The target is a DUF3349 domain-containing protein from Micromonospora.

Target (residues cited without a prefix): MLPSHLIRELETLRRAYPDGVPGEDYLPLLVVLWPDFSDRNLAAVVAELTQGHPVDVNHDATAAVAGRRRPPASDVERVRERLASAGYVVDDGETHE

Starting antibody Fv (heavy chain H:, light chain L:, each numbered sequentially): VH: QVQLVQSGAEVKKPGASVKVSCKASGYTFDDAYIHWVRQAPGQGLEWMGYIIPEYGLTKYNEKFRGKATMTSDTSASTAYMELSSLRSDDTAVYYCARDEALREYFDYWGQGTTVTVSS VL: DIVMTQSPSTLSASVGDRVTITCKASQDIYDYLAWYQQKPGKAPKLLISDASTLQSGVPSRFSGSGSGTEFTLTISSLQPDDFATYFCQQAYKRTITFGQGTKLEIK

The predicted pose of the binder on its target:
């Protein structure tokens, strides 16, 4: 069960992917989200979205970011735009514009 | 029994670099993150970043990007942090600390390495 | 970055006293808070994780409470071993931050 404090983030991701995350979008999604979440929170929210396990999501995210399984930059940008269109905004408590 | 043992104190001149080591024992090195935390004399704790030894993947506090370089050697169960272009305000105790992934709190700490930068 | 503000900065107390140290976060961090004890010349020691979970081997006179933006560490009956500096730490956001510390001194 997802911690209640991540429900807003999950709802936004579900708006972007109402029929589930296609296989080709999974690693790009993790790359897009990586800078915006703690490792713990990224693993939790994406595991709920994909019906996966947080440890597996964390391993996939780190492998994608580290470059062993890095998706094409064009896929990362396509997913970034898809999330933005669904209302995804960064609110991580760090200094921004 | 988990233990992190750091390299000894260093005295450096401004402009030099220093590499601090952190040798881990009592657990599988690749199973946990190693974080680095500094404490300037008489000051509080400041998080510098981490390394994931399995992948060599790092995250830095942006304050230390370009100043600190974190690496690891799984065969030696050792994490390293190098500080470049040392200035007097880099004088501090530098700690390594273990995070059992996805916890993001530090259950074991090294004893600390004092780095003194003086003319 | 999430700013963690501790109060008081220094607290004088006697053995046997009940003391409370407060940590405030600049935004909601839910229960993603840890407390550490540090003695001079030593590394910090983890006391409490997730706001209220006491770590193994930590005396039961230590307790933590709070959620959201305000948290407390309580020592129900001070012992001589408890005079130290205490730090809170948030782990809700990507950049980990600590409070500035509270020095607990003998009165």
């Amino acid at each position: 069960m997802l911690p209640s404090h991540l429900i807003r983030e999950l709802e936004t991701l579900r708006r972007a992917y109402p029929d589930g995350v296609p296989g080709e979008d999974y690693l790009p999604l993790l790359v897009v989200l990586w800078p915006d979440f703690s490792d713990r929170n990224l693993a939790a929210v994406v595991a709920e979205l994909t019906q996966g396990h947080p440890v597996d999501v964390n391993h996939d995210a780190t492998a994608a970011v580290a470059g062993r399984r890095r998706p094409p930059a064009s896929d990362v940008e396509r997913v970034r735009e898809r999330l933005a269109s669904a209302g995804y905004v960064v609110d991580d408590g760090e200094t921004h514009e | 029994q988990v233990q992190l043992v750091q390299s000894g104190a260093e005295v450096k001149k401004p402009g030099a670099s220093v590499k601090v080591s952190c040798k881990a024992s009592g657990y599988t090195f690749d199973d946990a993150y190693i974080h680095w935390v500094r404490q300037a004399p008489g000051q509080g704790l400041e998080w510098m970043g981490y390394i994931i030894p399995e992948y060599g993947l790092t995250k830095y506090n942006e304050k230390f990007r370009g100043k600190a370089t974190m690496t690891s050697d799984t065969s030696a169960s050792t994490a390293y942090m190098e500080l470049s272009s040392l200035r007097s305000d880099d004088t501090a105790v530098y700690y390594c600390a273990r995070d059992e992934a996805l916890r993001e709190y530090f259950d074991y700490w090294g004893q600390g390495t004092t780095v003194t930068v003086s003319s | 970055d999430i700013v963690m503000t501790q109060s008081p900065s220094t607290l004088s107390a006697s053995v046997g006293d009940r003391v409370t140290i407060t940590c405030k976060a600049s935004q909601d961090i839910y229960d993603y808070l840890a407390w550490y004890q540090q003695k001079p010349g030593k590394a910090p020691k983890l006391l409490i994780s997730d706001a209220s979970t006491l770590q193994s081997g930590v005396p039961s006179r230590f307790s933590g409470s709070g959620s959201g933006t305000e948290f407390t560490l309580t020592i129900s009956s001070l012992q001589p071993d408890d005079f130290a500096t205490y730090f809170c730490q948030q782990a809700y956001k990507r950049t980990i931050t600590f409070g500035q510390g509270t020095k607990l001194e003998i009165k």

All structures and effects below come from comparing predicted interfaces, not from measurement.

## Step 1

For H:E54T+L:D50N, the model expects binding to hold about level, so the starting design remains the reference, the best design so far. In CDR-H2, H:T54 loses the backbone hydrogen bond to R68. In CDR-L2, neutral L:N50 replaces a salt bridge to R40 with a hydrogen bond. Neither original interaction appears essential.

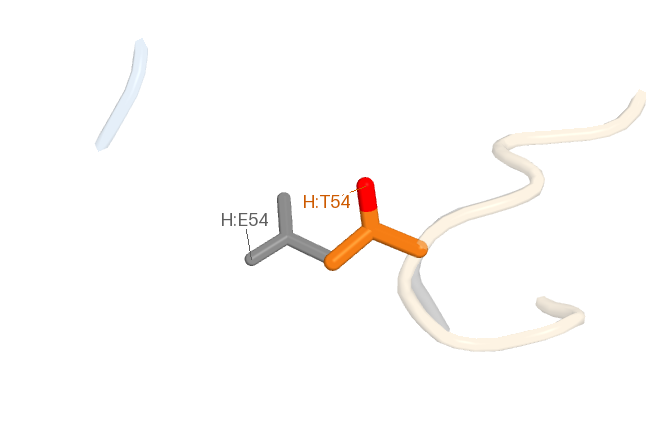
H:E54T, with the old binder overlaid on the new pose, the old side chain gray and the new orange; target residues, blue in close-ups, are too distant to appear. Each close-up shows one of several predicted models, with close polar atoms joined by dashes; the text counts only contacts that most of the models share.

## Step 2

The H:Y55L+L:Q27H variant, built from the reference, is predicted to be the weaker binder. H:Y55 lies against T62, A63, A66 and R68, whereas leucine reaches only H59, and H:Y33 also loses D39. Position L:27 only grazes the target in either form, so the missing CDR-H2 ring is the likelier cause.

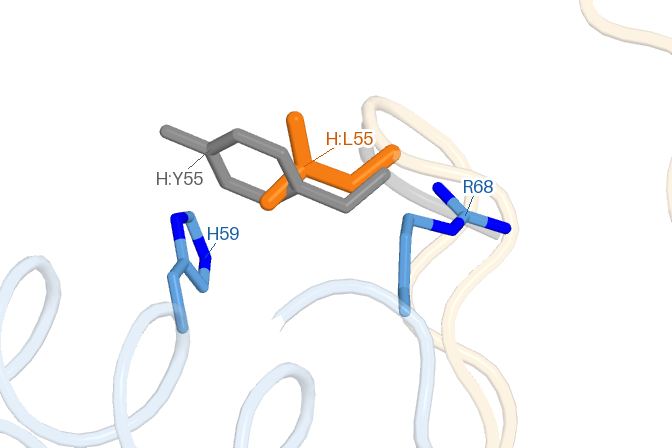
H:Y55L with target H59 and R68, the old binder overlaid on the new pose.

## Step 3

If H:E54R+H:R103K goes ahead, the reference is expected to be outperformed as a binder. H:K103 in CDR-H3 gains a backbone hydrogen bond to R40, which the arginine only brushes, while H:R54 gives up the bond to R68. This exchange does not clearly explain the gain. Both changes carry forward.

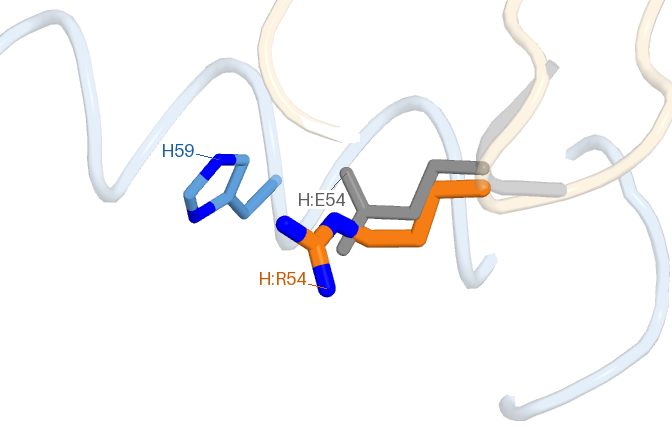
H:E54R with target H59.

## Step 4

In terms of predicted binding, L:Y32F+L:T95A makes the design inferior to the reference. Phenylalanine in CDR-L1 still meets R40 and picks up H5, but lacks the hydroxyl to bond with N41. L:T95 has only a marginal contact with E94 to lose, which points to L:Y32F as the costlier change.

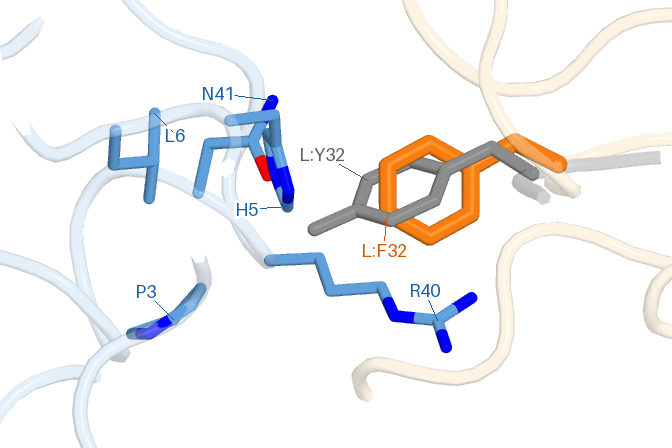
L:Y32F with target H5, R40 and N41.

## Step 5

For H:L57V+H:K59R+L:R94N, the model expects binding to rise. H:K59 in CDR-H2 has no stable partner, but H:R59 forms a salt bridge with D39, rests on W34 and hydrogen-bonds to the backbone of W34 and F37. Its broad guanidinium group can serve several acceptors at once.

In CDR-L3, L:N94 trades packing on P35 and F37 for a hydrogen bond to the P35 backbone. The shorter H:V57 loses V65. The individual effects are not separated here, and all three changes enter the reference.

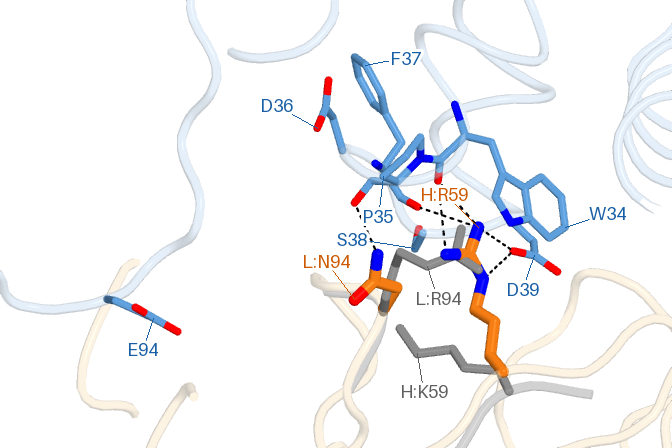
L:R94N+H:K59R with target W34, P35, F37 and D39.

## Step 6

Built from the new reference, H:R59K+L:Y32E is modelled as a much weaker binder. Lysine keeps the D39 salt bridge but none of the contacts with W34 or F37. L:E32 pairs with R40 and hydrogen-bonds to H5 and N41, yet the pose shifts and both H:Y33 and H:Y50 lose their packing against D39. Matching charges alone seems insufficient.

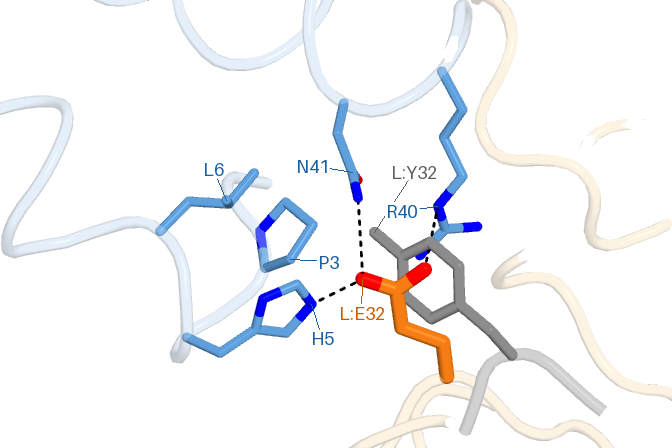
L:Y32E with target H5, R40 and N41.

## Step 7

If H:R59K+L:N94R is applied, the reference is predicted to remain by far the better binder. L:R94 takes over the bonds to D39 and the W34 and F37 backbone, leaving H:K59 almost unengaged, while H:Y55 loses A63 and A66. Because this reverses two changes from step 5, that gain probably arises from one or both of these positions rather than from H:V57.

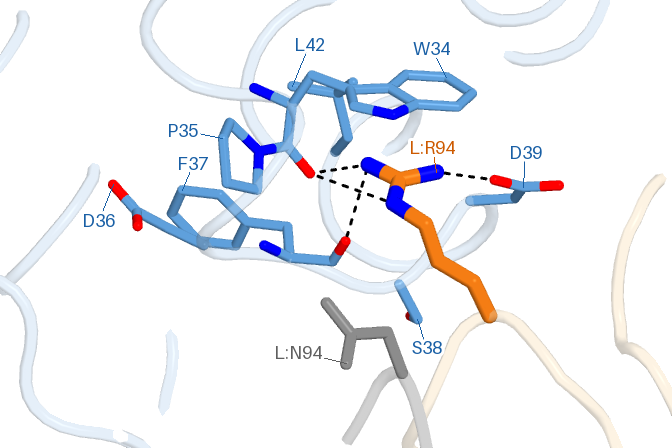
L:N94R with target W34, F37, S38 and D39.

## Step 8

In computed binding, H:Y33L+H:Y55F+H:V57L leaves the design far inferior to the reference. Leucine in CDR-H1 cannot reproduce the hydrogen bonds from H:Y33 to D39 and N58. The binder shifts, with H:F55 moving onto V55, D56 and H59, and H:L57 scarcely reaching the target. Removing both tyrosine hydroxyls may loosen the alignment, though no single change is isolated.

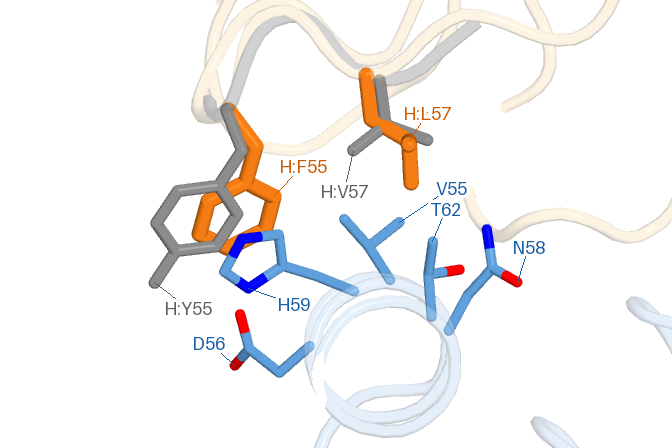
H:Y55F+H:V57L with target V55, D56, H59 and T62, the old binder overlaid on the new pose.

## Step 9

For H:Y50S+H:L102S, the model expects binding to fall. H:Y50 in CDR-H2 hydrogen-bonds to D39, and H:L102 in CDR-H3 sits among D39, A43, P54 and N58. Serine appears too short for either role and offers little nonpolar surface. Nearby H:E104 also loses its bonds to the D39 and R40 backbone.

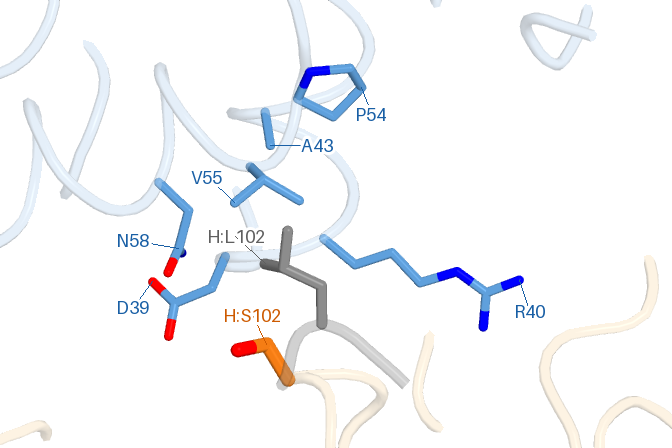
H:L102S with target D39, A43, P54 and N58.

## Step 10

The H:Y33L+H:R54K+L:Y30R variant of the reference is predicted to bind far more weakly. The model cannot place it reliably, so its contacts offer no explanation. In the reference, H:R54 has no stable partner, whereas H:Y33 bonds to D39 and N58 and L:Y30 covers P3 and H5, making the lost tyrosines the likelier causes.

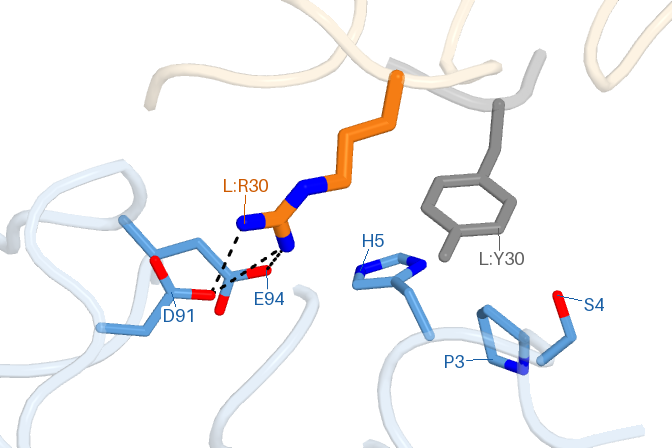
L:Y30R with target P3, S4 and H5.

## Step 11

If H:R59H+L:N94H goes ahead, the reference is expected to stay much the stronger binder. H:H59 still touches W34 but replaces the D39 salt bridge with a hydrogen bond, while L:H94 bonds to the backbone of W34, F37 and D39. The pose moves, separating H:Y33 from D39 and H:I52 from T62. The new bonds apparently fail to compensate.

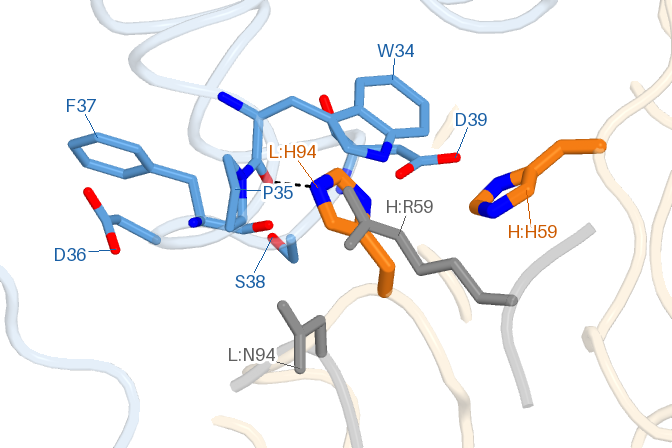
L:N94H+H:R59H with target W34 through D39.

## Step 12

In terms of predicted binding, H:R59K+L:Y32D+L:N94R is far inferior to the reference. No reliable pose emerges to interpret. The variant repeats the unfavorable pair from step 7 and removes the ring that lies against P3, R40 and N41. An acidic residue at L:32 does not rescue that pair.

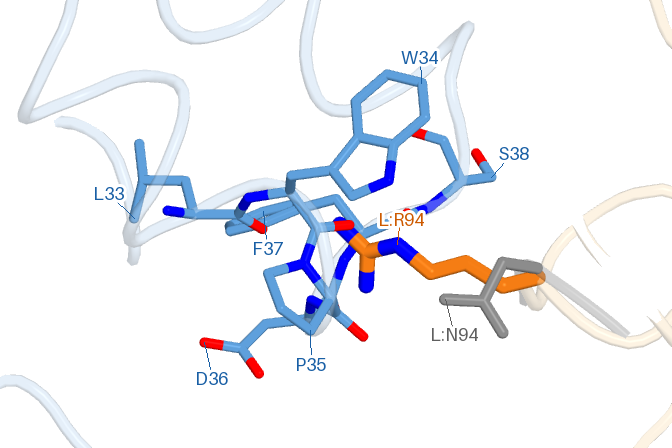
L:N94R with target L33 through S38, the variant overlaid on the earlier design's pose.

## Step 13

For H:Y33F+L:Y30H, the model expects binding to fall sharply. H:F33 touches N58 but hydrogen-bonds to neither it nor D39, and L:H30 keeps H5 but loses P3. H:Y55 also comes away from T62, A63 and A66. The H:Y33 hydroxyl may help seat the heavy chain, although the light-chain change could share the cost.

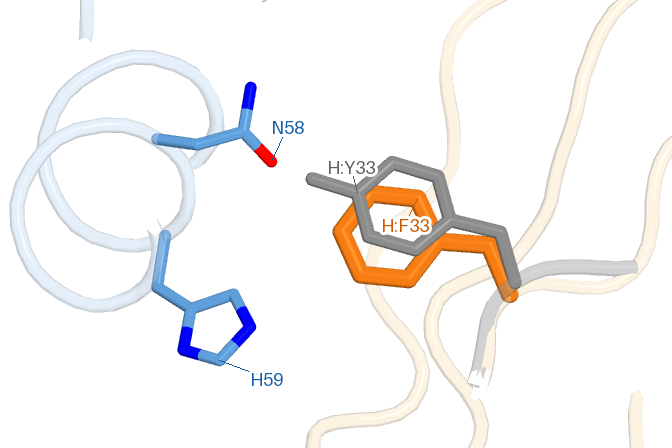
H:Y33F with target N58 and H59, the old binder overlaid on the new pose.

## Step 14

Built from the reference, H:Y33K+H:E104Y+L:N94R is computed to be a far weaker binder. H:K33 forms a salt bridge with D39 but loses N58, and H:Y104 keeps the bond to the D39 backbone but loses R40. L:R94 adds salt bridges to D92 and E94 near the target's C-terminus. These new charge pairs seem a poor exchange for the central contacts.

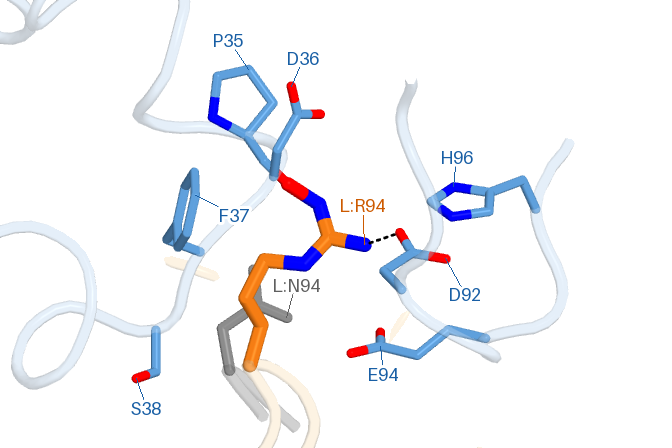
L:N94R with target P35, D92, E94 and H96.

## Step 15

If H:I52K+H:V57L is applied, the reference is predicted to be surpassed as a binder. In CDR-H2, H:I52 simply rests on T62; lysine preserves that packing and adds hydrogen bonds to N58 and T62. The restored H:L57 regains V65. These gains plausibly outweigh losing the H:Y33 bond to D39 and the H:Y55 contact with A66. Both changes are kept.

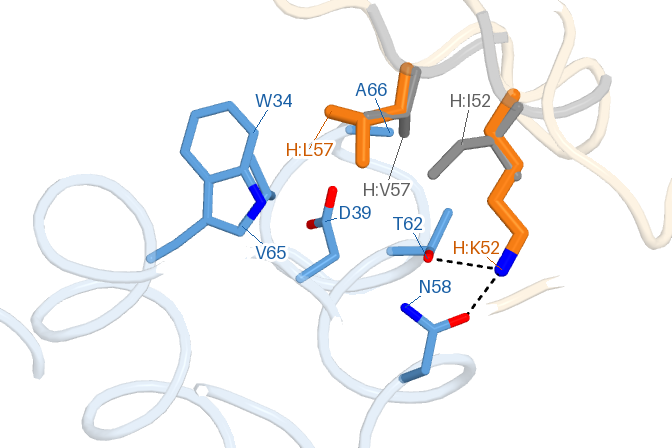
H:V57L+H:I52K with target W34, N58, T62 and V65.

## Final design

The step 15 variant is the best overall, with predicted binding far better than that of the start. Its net changes are H:I52K+H:E54R+H:K59R+H:R103K+L:R94N.

Final sequence: VH: QVQLVQSGAEVKKPGASVKVSCKASGYTFDDAYIHWVRQAPGQGLEWMGYIKPRYGLTRYNEKFRGKATMTSDTSASTAYMELSSLRSDDTAVYYCARDEALKEYFDYWGQGTTVTVSS VL: DIVMTQSPSTLSASVGDRVTITCKASQDIYDYLAWYQQKPGKAPKLLISDASTLQSGVPSRFSGSGSGTEFTLTISSLQPDDFATYFCQQAYKNTITFGQGTKLEIK

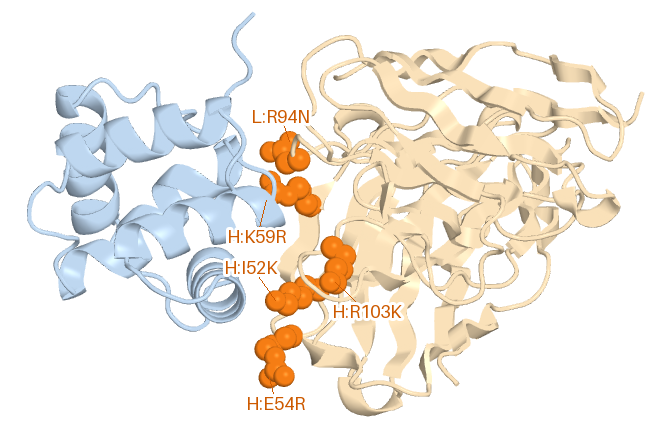
The whole final complex, with the target pale blue, the binder pale orange and side chains that differ from the start as orange spheres.

## What the predictions favor

The predictions favor surrounding D39 with tyrosines at H:33 and H:50, leucine at H:102 and arginine at H:59, which also reaches W34 and the F37 backbone. Glutamate at H:104 and asparagine at L:94 supply hydrogen bonds to nearby target backbone.

Along the helix from N58 to A66, the favored design offers hydrogen bonds from H:Y33 and H:K52, a tyrosine ring at H:55 and an aliphatic side chain at H:57. On the light chain, it keeps tyrosine at L:32 for R40 and N41, and tyrosines at L:30 and L:92 against H5.

Because changes come in groups, these preferences are inferences. The predictions disfavor variants that replace H:Y33, H:Y55 or L:Y32, put lysine or histidine in place of H:R59, or shrink H:Y50 and H:L102 to serine. They also disfavor extra salt bridges gained at the expense of the contacts around D39, R40 and N58.